# Tuning a minibinder against a bacterial DUF1971 protein

The starting design is a 94-residue minibinder that rests its second and third helices against a bacterial DUF1971 domain-containing protein.

Target sequence: MPLNLTAYQKTPVFTQETIPKVLLHRHTTKEGSWGKISIISGQLCYRILTDPPEEYWLTPDSPGIVEPQVPHQVESLDPVEFYVEFYHEAES

Starting design: GYSLEEISENFRLDKIEFIAAVRRKLRRRGDERALRYFRRLINSMSARRILRLLDELGLIDEELVEVMEVVVEEASGRAREKYEAVLRYLRERA

This is the structural model for those sequences.
């Protein structure tokens, strides 16, 4: 059966002053839920908390992809505008 | 045949529908090294590197073609042209 993946939620635009605190700390998406972090302006540090950990600097040309159930966090060192889109996949 | 050079060097393949389909294929293989490598590729999103991996592992099939056909159908403008190049690459190898 083909993989079913459906976009289901898009956050408001966040800034360095409005980033939800949950995103600043180690967290995961729900099972089967992917995230796409899109930068409108500025840059955002996206840290994947695997072993070893990985850091990515996200920019308007380089969004971040959040894999289901992978621990991660973001950090804003400079002014930024970004939002997150969530996609759910049903495994068969 | 159609080569990776026809895919823009800076093209980032950020369509989660396609990325998730690739990950599912890798998980079915049980190849943990390939999965760890792919996880790093997810965030580079380099279309060329992703396609090279799929070629090396023999994972290009009609399912990936069908996913990319939907991506192309939903795209417009310059983005569509880039996805069409990916689709041609996949069709040649599926």
């Amino acid at each position: 059966m083909p993989l079913n993946l459906t976009a289901y939620q898009k956050t408001p635009v966040f800034t360095q002053e409005t980033i939800p605190k949950v995103l600043l700390h180690r967290h995961t998406t729900k099972e089967g839920s992917w995230g796409k972090i899109s930068i409108i302006s500025g840059q955002l540090c996206y840290r994947i908390l695997t072993d070893p950990p990985e850091e990515y600097w996200l920019t308007p040309d380089s969004p971040g992809i959040v894999e289901p159930q992978v621990p991660h966090q973001v950090e804003s060192l400079d002014p930024v505008e970004f939002y997150v889109e969530f996609y759910h996949e049903a495994e068969s | 045949g159609y080569s990776l050079e026809e895919i823009s060097e800076n093209f980032r393949l950020d369509k989660i529908e396609f990325i998730a389909a690739v990950r599912r294929k890798l998980r079915r293989r049980g190849d943990e090294r390939a999965l760890r490598y792919f996880r790093r590729l997810i965030n580079s999103m380099s279309a060329r590197r992703i396609l090279r991996l799929l070629d090396e592992l023999g994972l290009i099939d009609e399912e990936l073609v069908e996913v990319m056909e939907v991506v192309v159908e939903e795209a417009s403008g310059r983005a569509r042209e880039k996805y069409e190049a990916v689709l041609r690459y996949l069709r040649e190898r599926a």

On helix 2, binder Ile16 nestles among target Leu5, Trp34, Lys36, Ile65 and Tyr87, while binder Arg23 pairs with target Glu67 and Glu89. On helix 3, binder Arg39 and Arg40 form salt bridges with target Glu67 and Glu54, respectively.

All structures and outcomes here are computed predictions, not measurements. Each trial mutates the template, the best design so far. Target residues are always marked as such; all others are the binder's.

## Trial 1

What happens on changing isoleucine 16 to threonine?

Prediction: A large loss. Ile16 contacts a mostly hydrophobic patch around target Trp34, Ile65 and Tyr87, and the variant cannot be placed reliably. Threonine is probably too small and polar here.

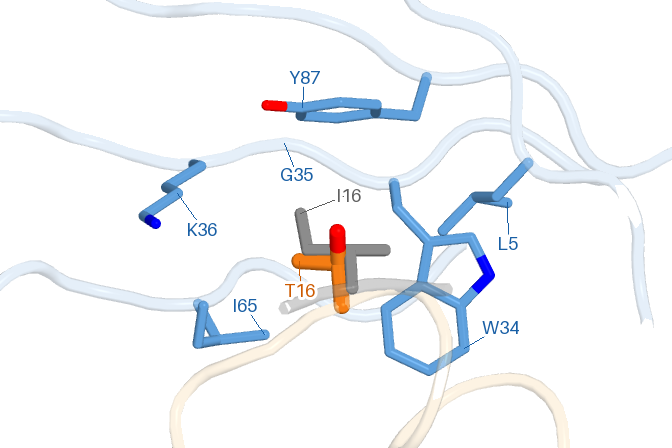
Isoleucine 16 to threonine, with the old side chain gray, the new one orange and target residues, including Trp34, Ile65 and Tyr87, blue. The close-ups each come from a single predicted structure, whose polar contacts are dashed; the text follows the consensus of the predictions, so the two can differ.

## Trial 2

How does arginine 23 to phenylalanine fare alongside arginine 39 to glutamate?

Prediction: The pair scores far below the template. Both positions lose their salt bridges, and Glu39 puts a negative charge beside target Glu67. Either mutation could be responsible.

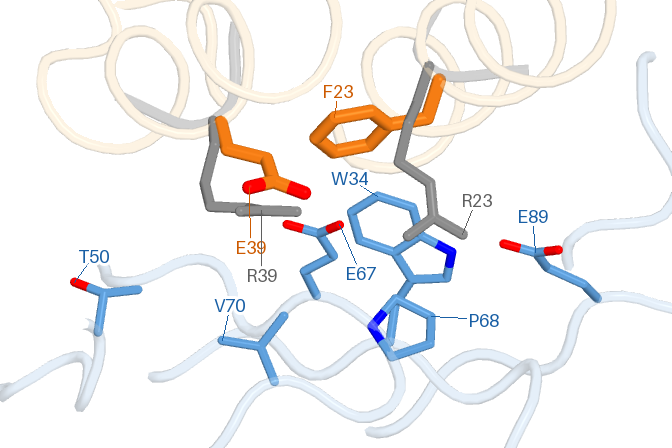
Arginine 23 to phenylalanine and arginine 39 to glutamate, with target Trp34, Glu67 and Glu89.

## Trial 3

What about methionine 45 to tryptophan, in a loop?

Prediction: Essentially no change, so the template stays. Methionine lies against target Pro63 and Ile65, whereas tryptophan only grazes target Asp61 and Ser62. Ile19 and Asn43 pick up contact with target Ile65, perhaps compensating.

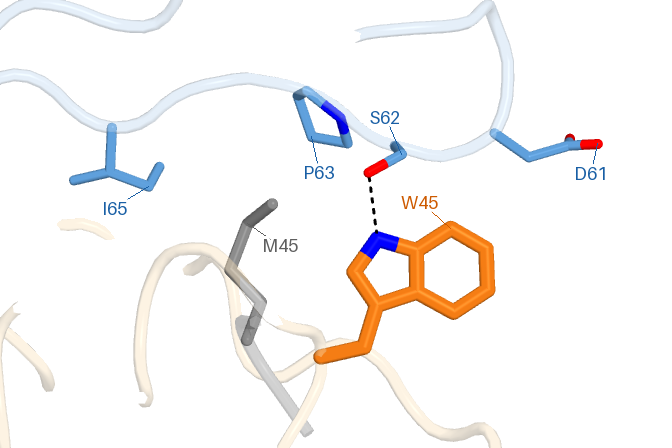
Methionine 45 to tryptophan, with target Asp61, Ser62, Pro63 and Ile65.

## Trial 4

What follows from isoleucine 42 to arginine, on helix 3?

Prediction: A much weaker binder is expected. Ile42 rests on target Trp34 and Ile65, and with arginine no dependable binding mode emerges. Burying a charge against these nonpolar side chains is probably costly.

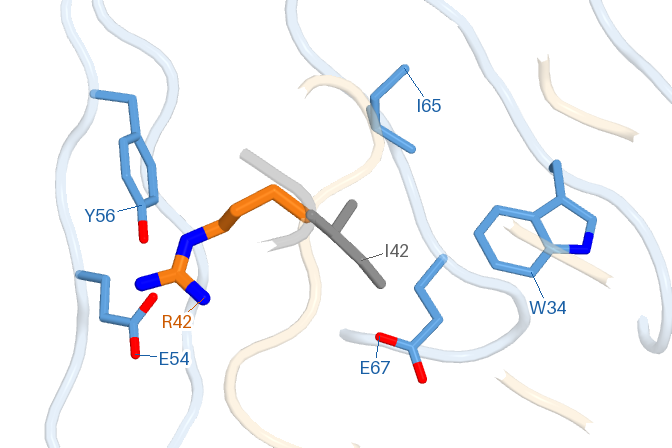
Isoleucine 42 to arginine, overlaid on the template's pose, with target Trp34 and Ile65.

## Trial 5

And isoleucine 42 to tryptophan, with methionine 68 to phenylalanine?

Prediction: A gain, and this becomes the template. Trp42 keeps contact with target Ile65, Ile19 joins it, and Arg39 reaches target Ile48, although Met45 loses its contacts. Phe68, on helix 5, makes no lasting target contact. The two effects cannot be separated.

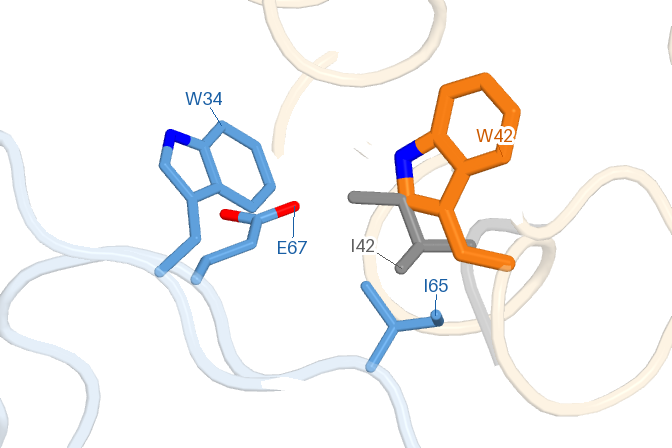
Isoleucine 42 to tryptophan, with target Trp34, Ile65 and Glu67.

## Trial 6

What does glutamate 63 to aspartate do on helix 5?

Prediction: It scores below the template. Glutamate has no stable partner on the target, and the shorter aspartate merely brushes target Met1. The contacts do not explain the loss.

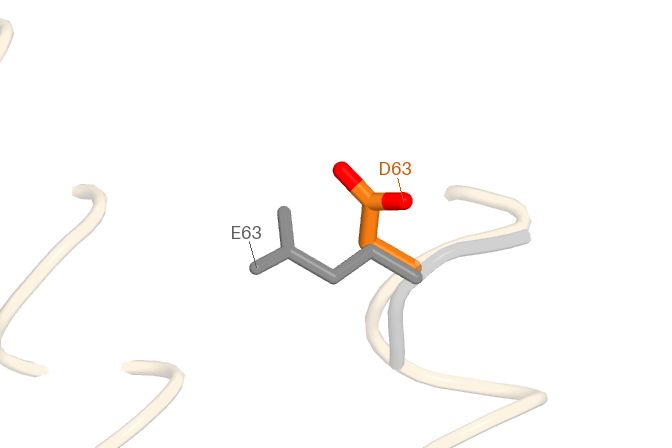
Glutamate 63 to aspartate, with no target residue near enough to draw.

## Trial 7

How do glutamate 17 to glutamine and asparagine 43 to valine fare together?

Prediction: The loss is large. Position 17 loosens its contact with target Leu5. Asn43 hydrogen-bonds to the backbone of target Ile65, which valine's side chain cannot do. That may matter, although Val43 makes a backbone hydrogen bond to target Ser62.

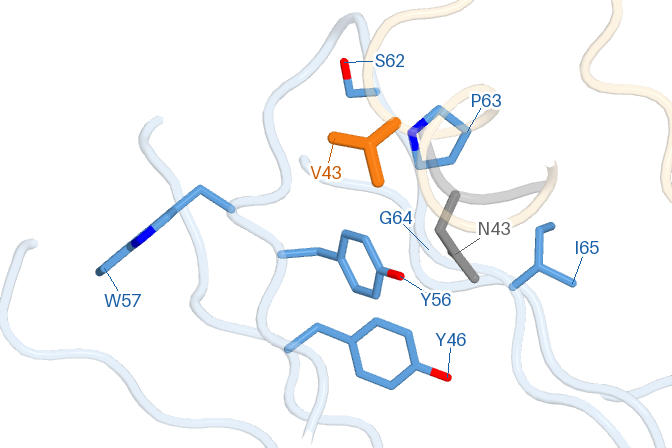
Asparagine 43 to valine, with target Tyr56, Ser62 and Ile65.

## Trial 8

What comes of combining leucine 41 to histidine, glutamate 63 to aspartate and valine 70 to arginine?

Prediction: A stronger binder is expected, and all three mutations enter the template. The pose shifts, and Asp63 and Arg70 hydrogen-bond to the backbone of target Met1 and Leu3, respectively. His41 has no consistent target contact. Arg27 gains a salt bridge to target Glu67, while Asp14 loses its own to target Lys36.

Asp63 alone is a loss in trial 6, so its companions apparently make the difference, perhaps by bringing helix 5 onto the target's N-terminus.

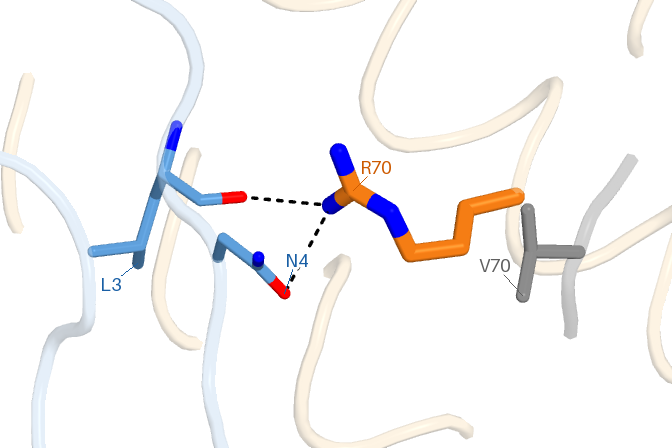
Valine 70 to arginine, with target Leu3 and Asn4.

## Trial 9

What is the effect of arginine 36 to glutamate, on helix 3?

Prediction: The variant falls far below the template. Arg36 lies against target Glu54, and glutamate leaves the binder's placement uncertain. Repulsion between the two acids is a likely cause.

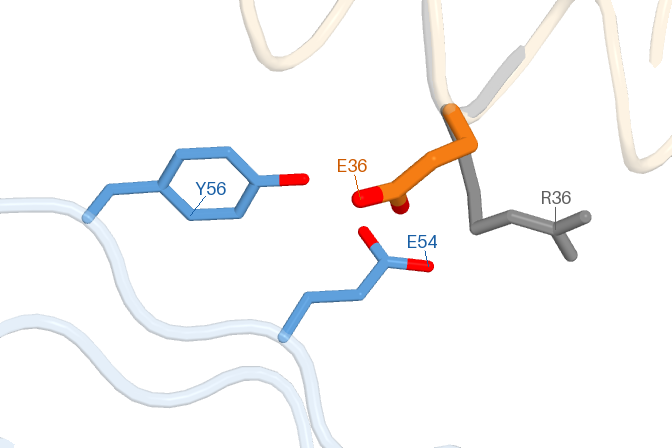
Arginine 36 to glutamate, overlaid on the template's pose, with target Glu54 and Tyr56.

## Trial 10

How about aspartate 14 to asparagine, in the loop before helix 2?

Prediction: A loss. Asp14 no longer contacts the target steadily, and asparagine only skims target Lys36. Longer-range attraction to that lysine may be lost, but the contacts leave this open.

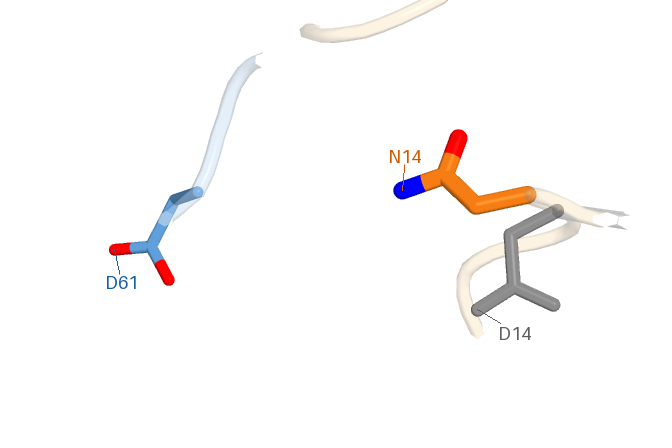
Aspartate 14 to asparagine, with target Asp61.

## Trial 11

What results from arginine 23 to methionine, arginine 39 to tyrosine and arginine 70 to leucine?

Prediction: This is expected to be a far weaker binder. Met23 keeps the same neighbours and Tyr39 finds new hydrogen bonds, but these positions no longer form salt bridges with target Glu54 or Glu67. Leu70 loses the hydrogen bond to target Leu3. The new contacts seem a poor substitute for charge pairing.

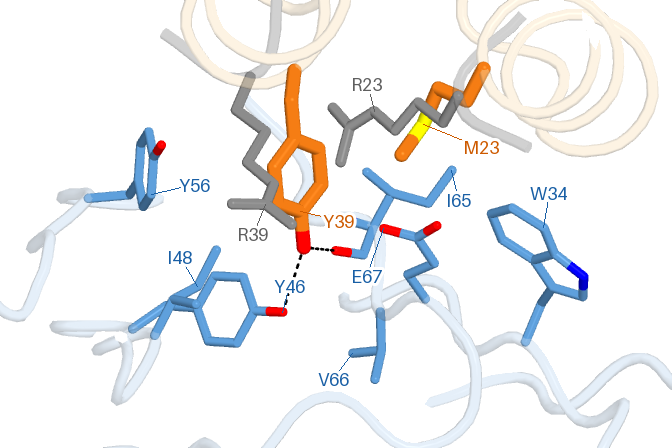
Arginine 39 to tyrosine and arginine 23 to methionine, with target Trp34, Tyr46, Ile65 and Glu67.

## Trial 12

What if we change arginine 39 to asparagine and arginine 70 to tryptophan?

Prediction: A large loss results. Arg39 bridges target Glu54 and Glu67, and Arg70 bonds to target Leu3. The variant finds no convincing placement, plausibly because neither neutral replacement reproduces these interactions.

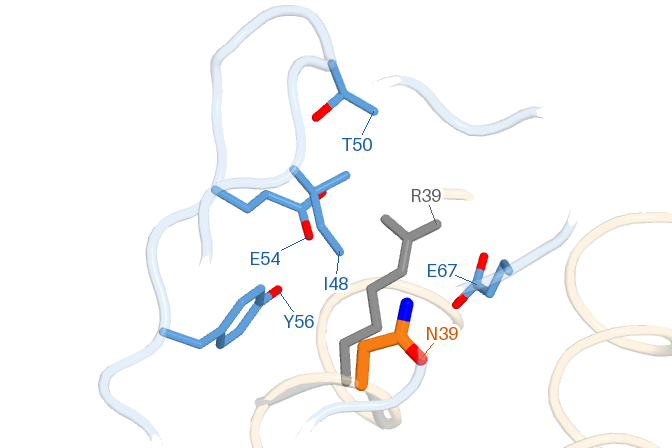
Arginine 39 to asparagine, overlaid on the template's pose, with target Glu54 and Glu67.

## Trial 13

And arginine 39 to tyrosine, with arginine 70 to proline?

Prediction: These score far below the template. Tyr39 still touches target Ile48 but forms no salt bridges. Pro70 lets go of the target and may distort helix 5, while Arg23 loses packing against target Trp34 and Glu67.

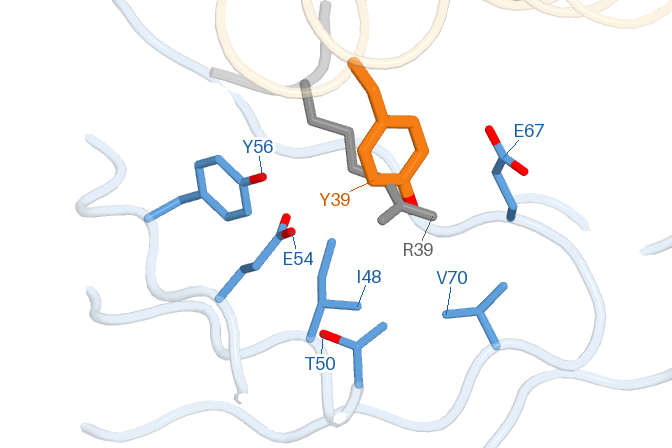
Arginine 39 to tyrosine, with target Ile48, Glu54 and Glu67.

## Trial 14

Where do alanine 20 to leucine, leucine 35 to valine and aspartate 63 to alanine lead?

Prediction: To a large loss. The complex cannot be modelled with confidence. Ala20 sits against target Trp34, where leucine may not fit, and alanine lacks Asp63's hydrogen-bonding side chain. Leu35 has only marginal contact with target Glu67, but any of the three could contribute.

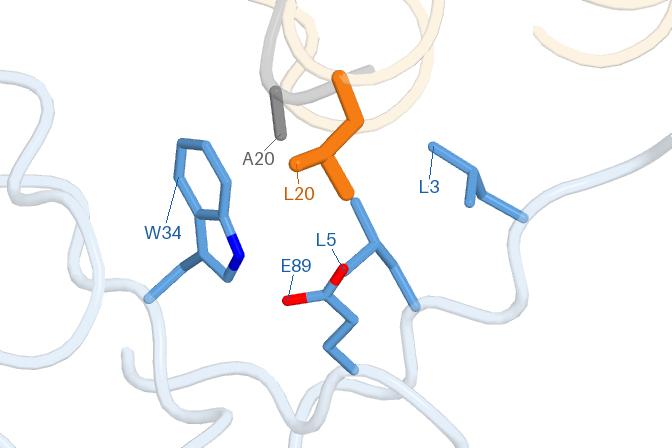
Alanine 20 to leucine, with target Leu3, Leu5, Trp34 and Glu89.

## Trial 15

What does glutamate 74 to arginine do on helix 5?

Prediction: It scores above the template and replaces it. Neither side chain contacts the target steadily, so contacts offer no explanation. Added positive charge may suit a target that is acidic overall.

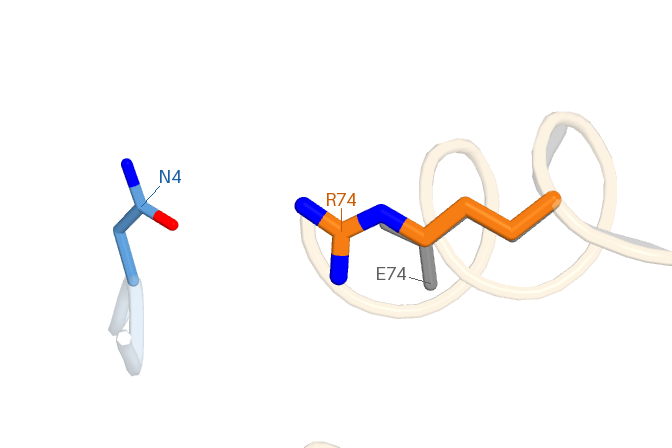
Glutamate 74 to arginine, with target Asn4.

## Trial 16

How do glutamate 6 to histidine, arginine 23 to proline and glutamate 69 to arginine fare?

Prediction: Much weaker binding is expected. Positions 6 and 69 stay off the interface, making Pro23 the likeliest cause: it gives up the salt bridge to target Glu67 and may kink helix 2.

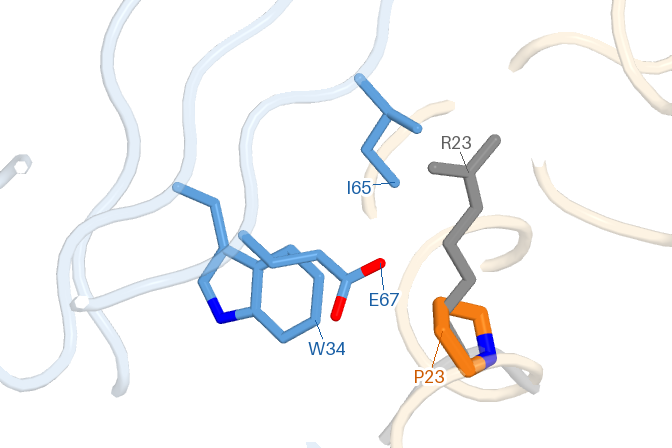
Arginine 23 to proline, with target Trp34, Ile65 and Glu67.

## Trial 17

What happens with arginine 12 to alanine and arginine 74 to glutamate?

Prediction: A loss. Loop position 12 gives up a faint contact with target Asp61, and Arg40 loses its hydrogen bond to the backbone of target Glu55. Reversing trial 15 could itself explain the result.

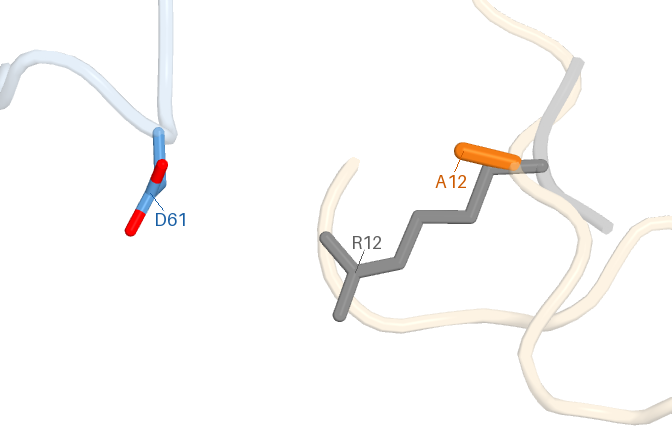
Arginine 12 to alanine, with target Asp61.

## What this target wants

The best design comes from trial 15 and scores far above the start, with a confidently predicted interface. It carries His41, Trp42, Asp63, Phe68, Arg70 and Arg74.

Final design: GYSLEEISENFRLDKIEFIAAVRRKLRRRGDERALRYFRRHWNSMSARRILRLLDELGLIDEDLVEVFERVVERASGRAREKYEAVLRYLRERA

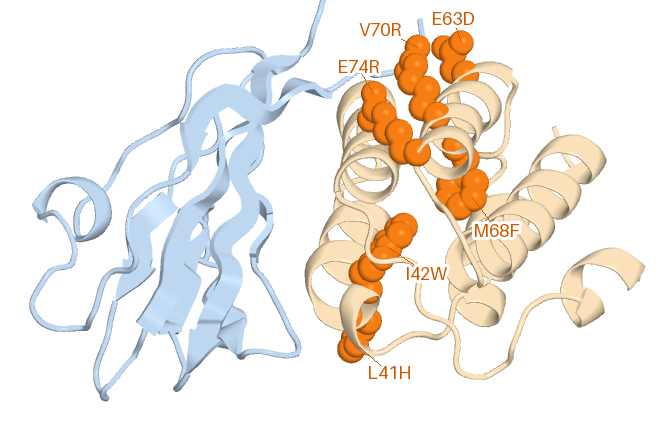
The final complex, with the target pale blue, the binder pale orange and side chains that differ from the start as orange spheres.

The predictions favor a hydrophobic centre: isoleucine at 16 against target Ile65 and Tyr87, probably a small residue at 20 against target Trp34, and a nonpolar one at 42. Around it they favor arginines at 23, 27, 36 and 39, facing target Glu54 and Glu67. Hydrogen bonds from Asn43, Asp63 and Arg70 to the target's backbone extend the interface, although the evidence for these, and for positions 20, 23 and 39, comes from combined mutations, and position 27 is untested.

They disfavor a small polar residue at 16, arginine at 42, acids facing the target's glutamates, and probably proline within the contacting helices.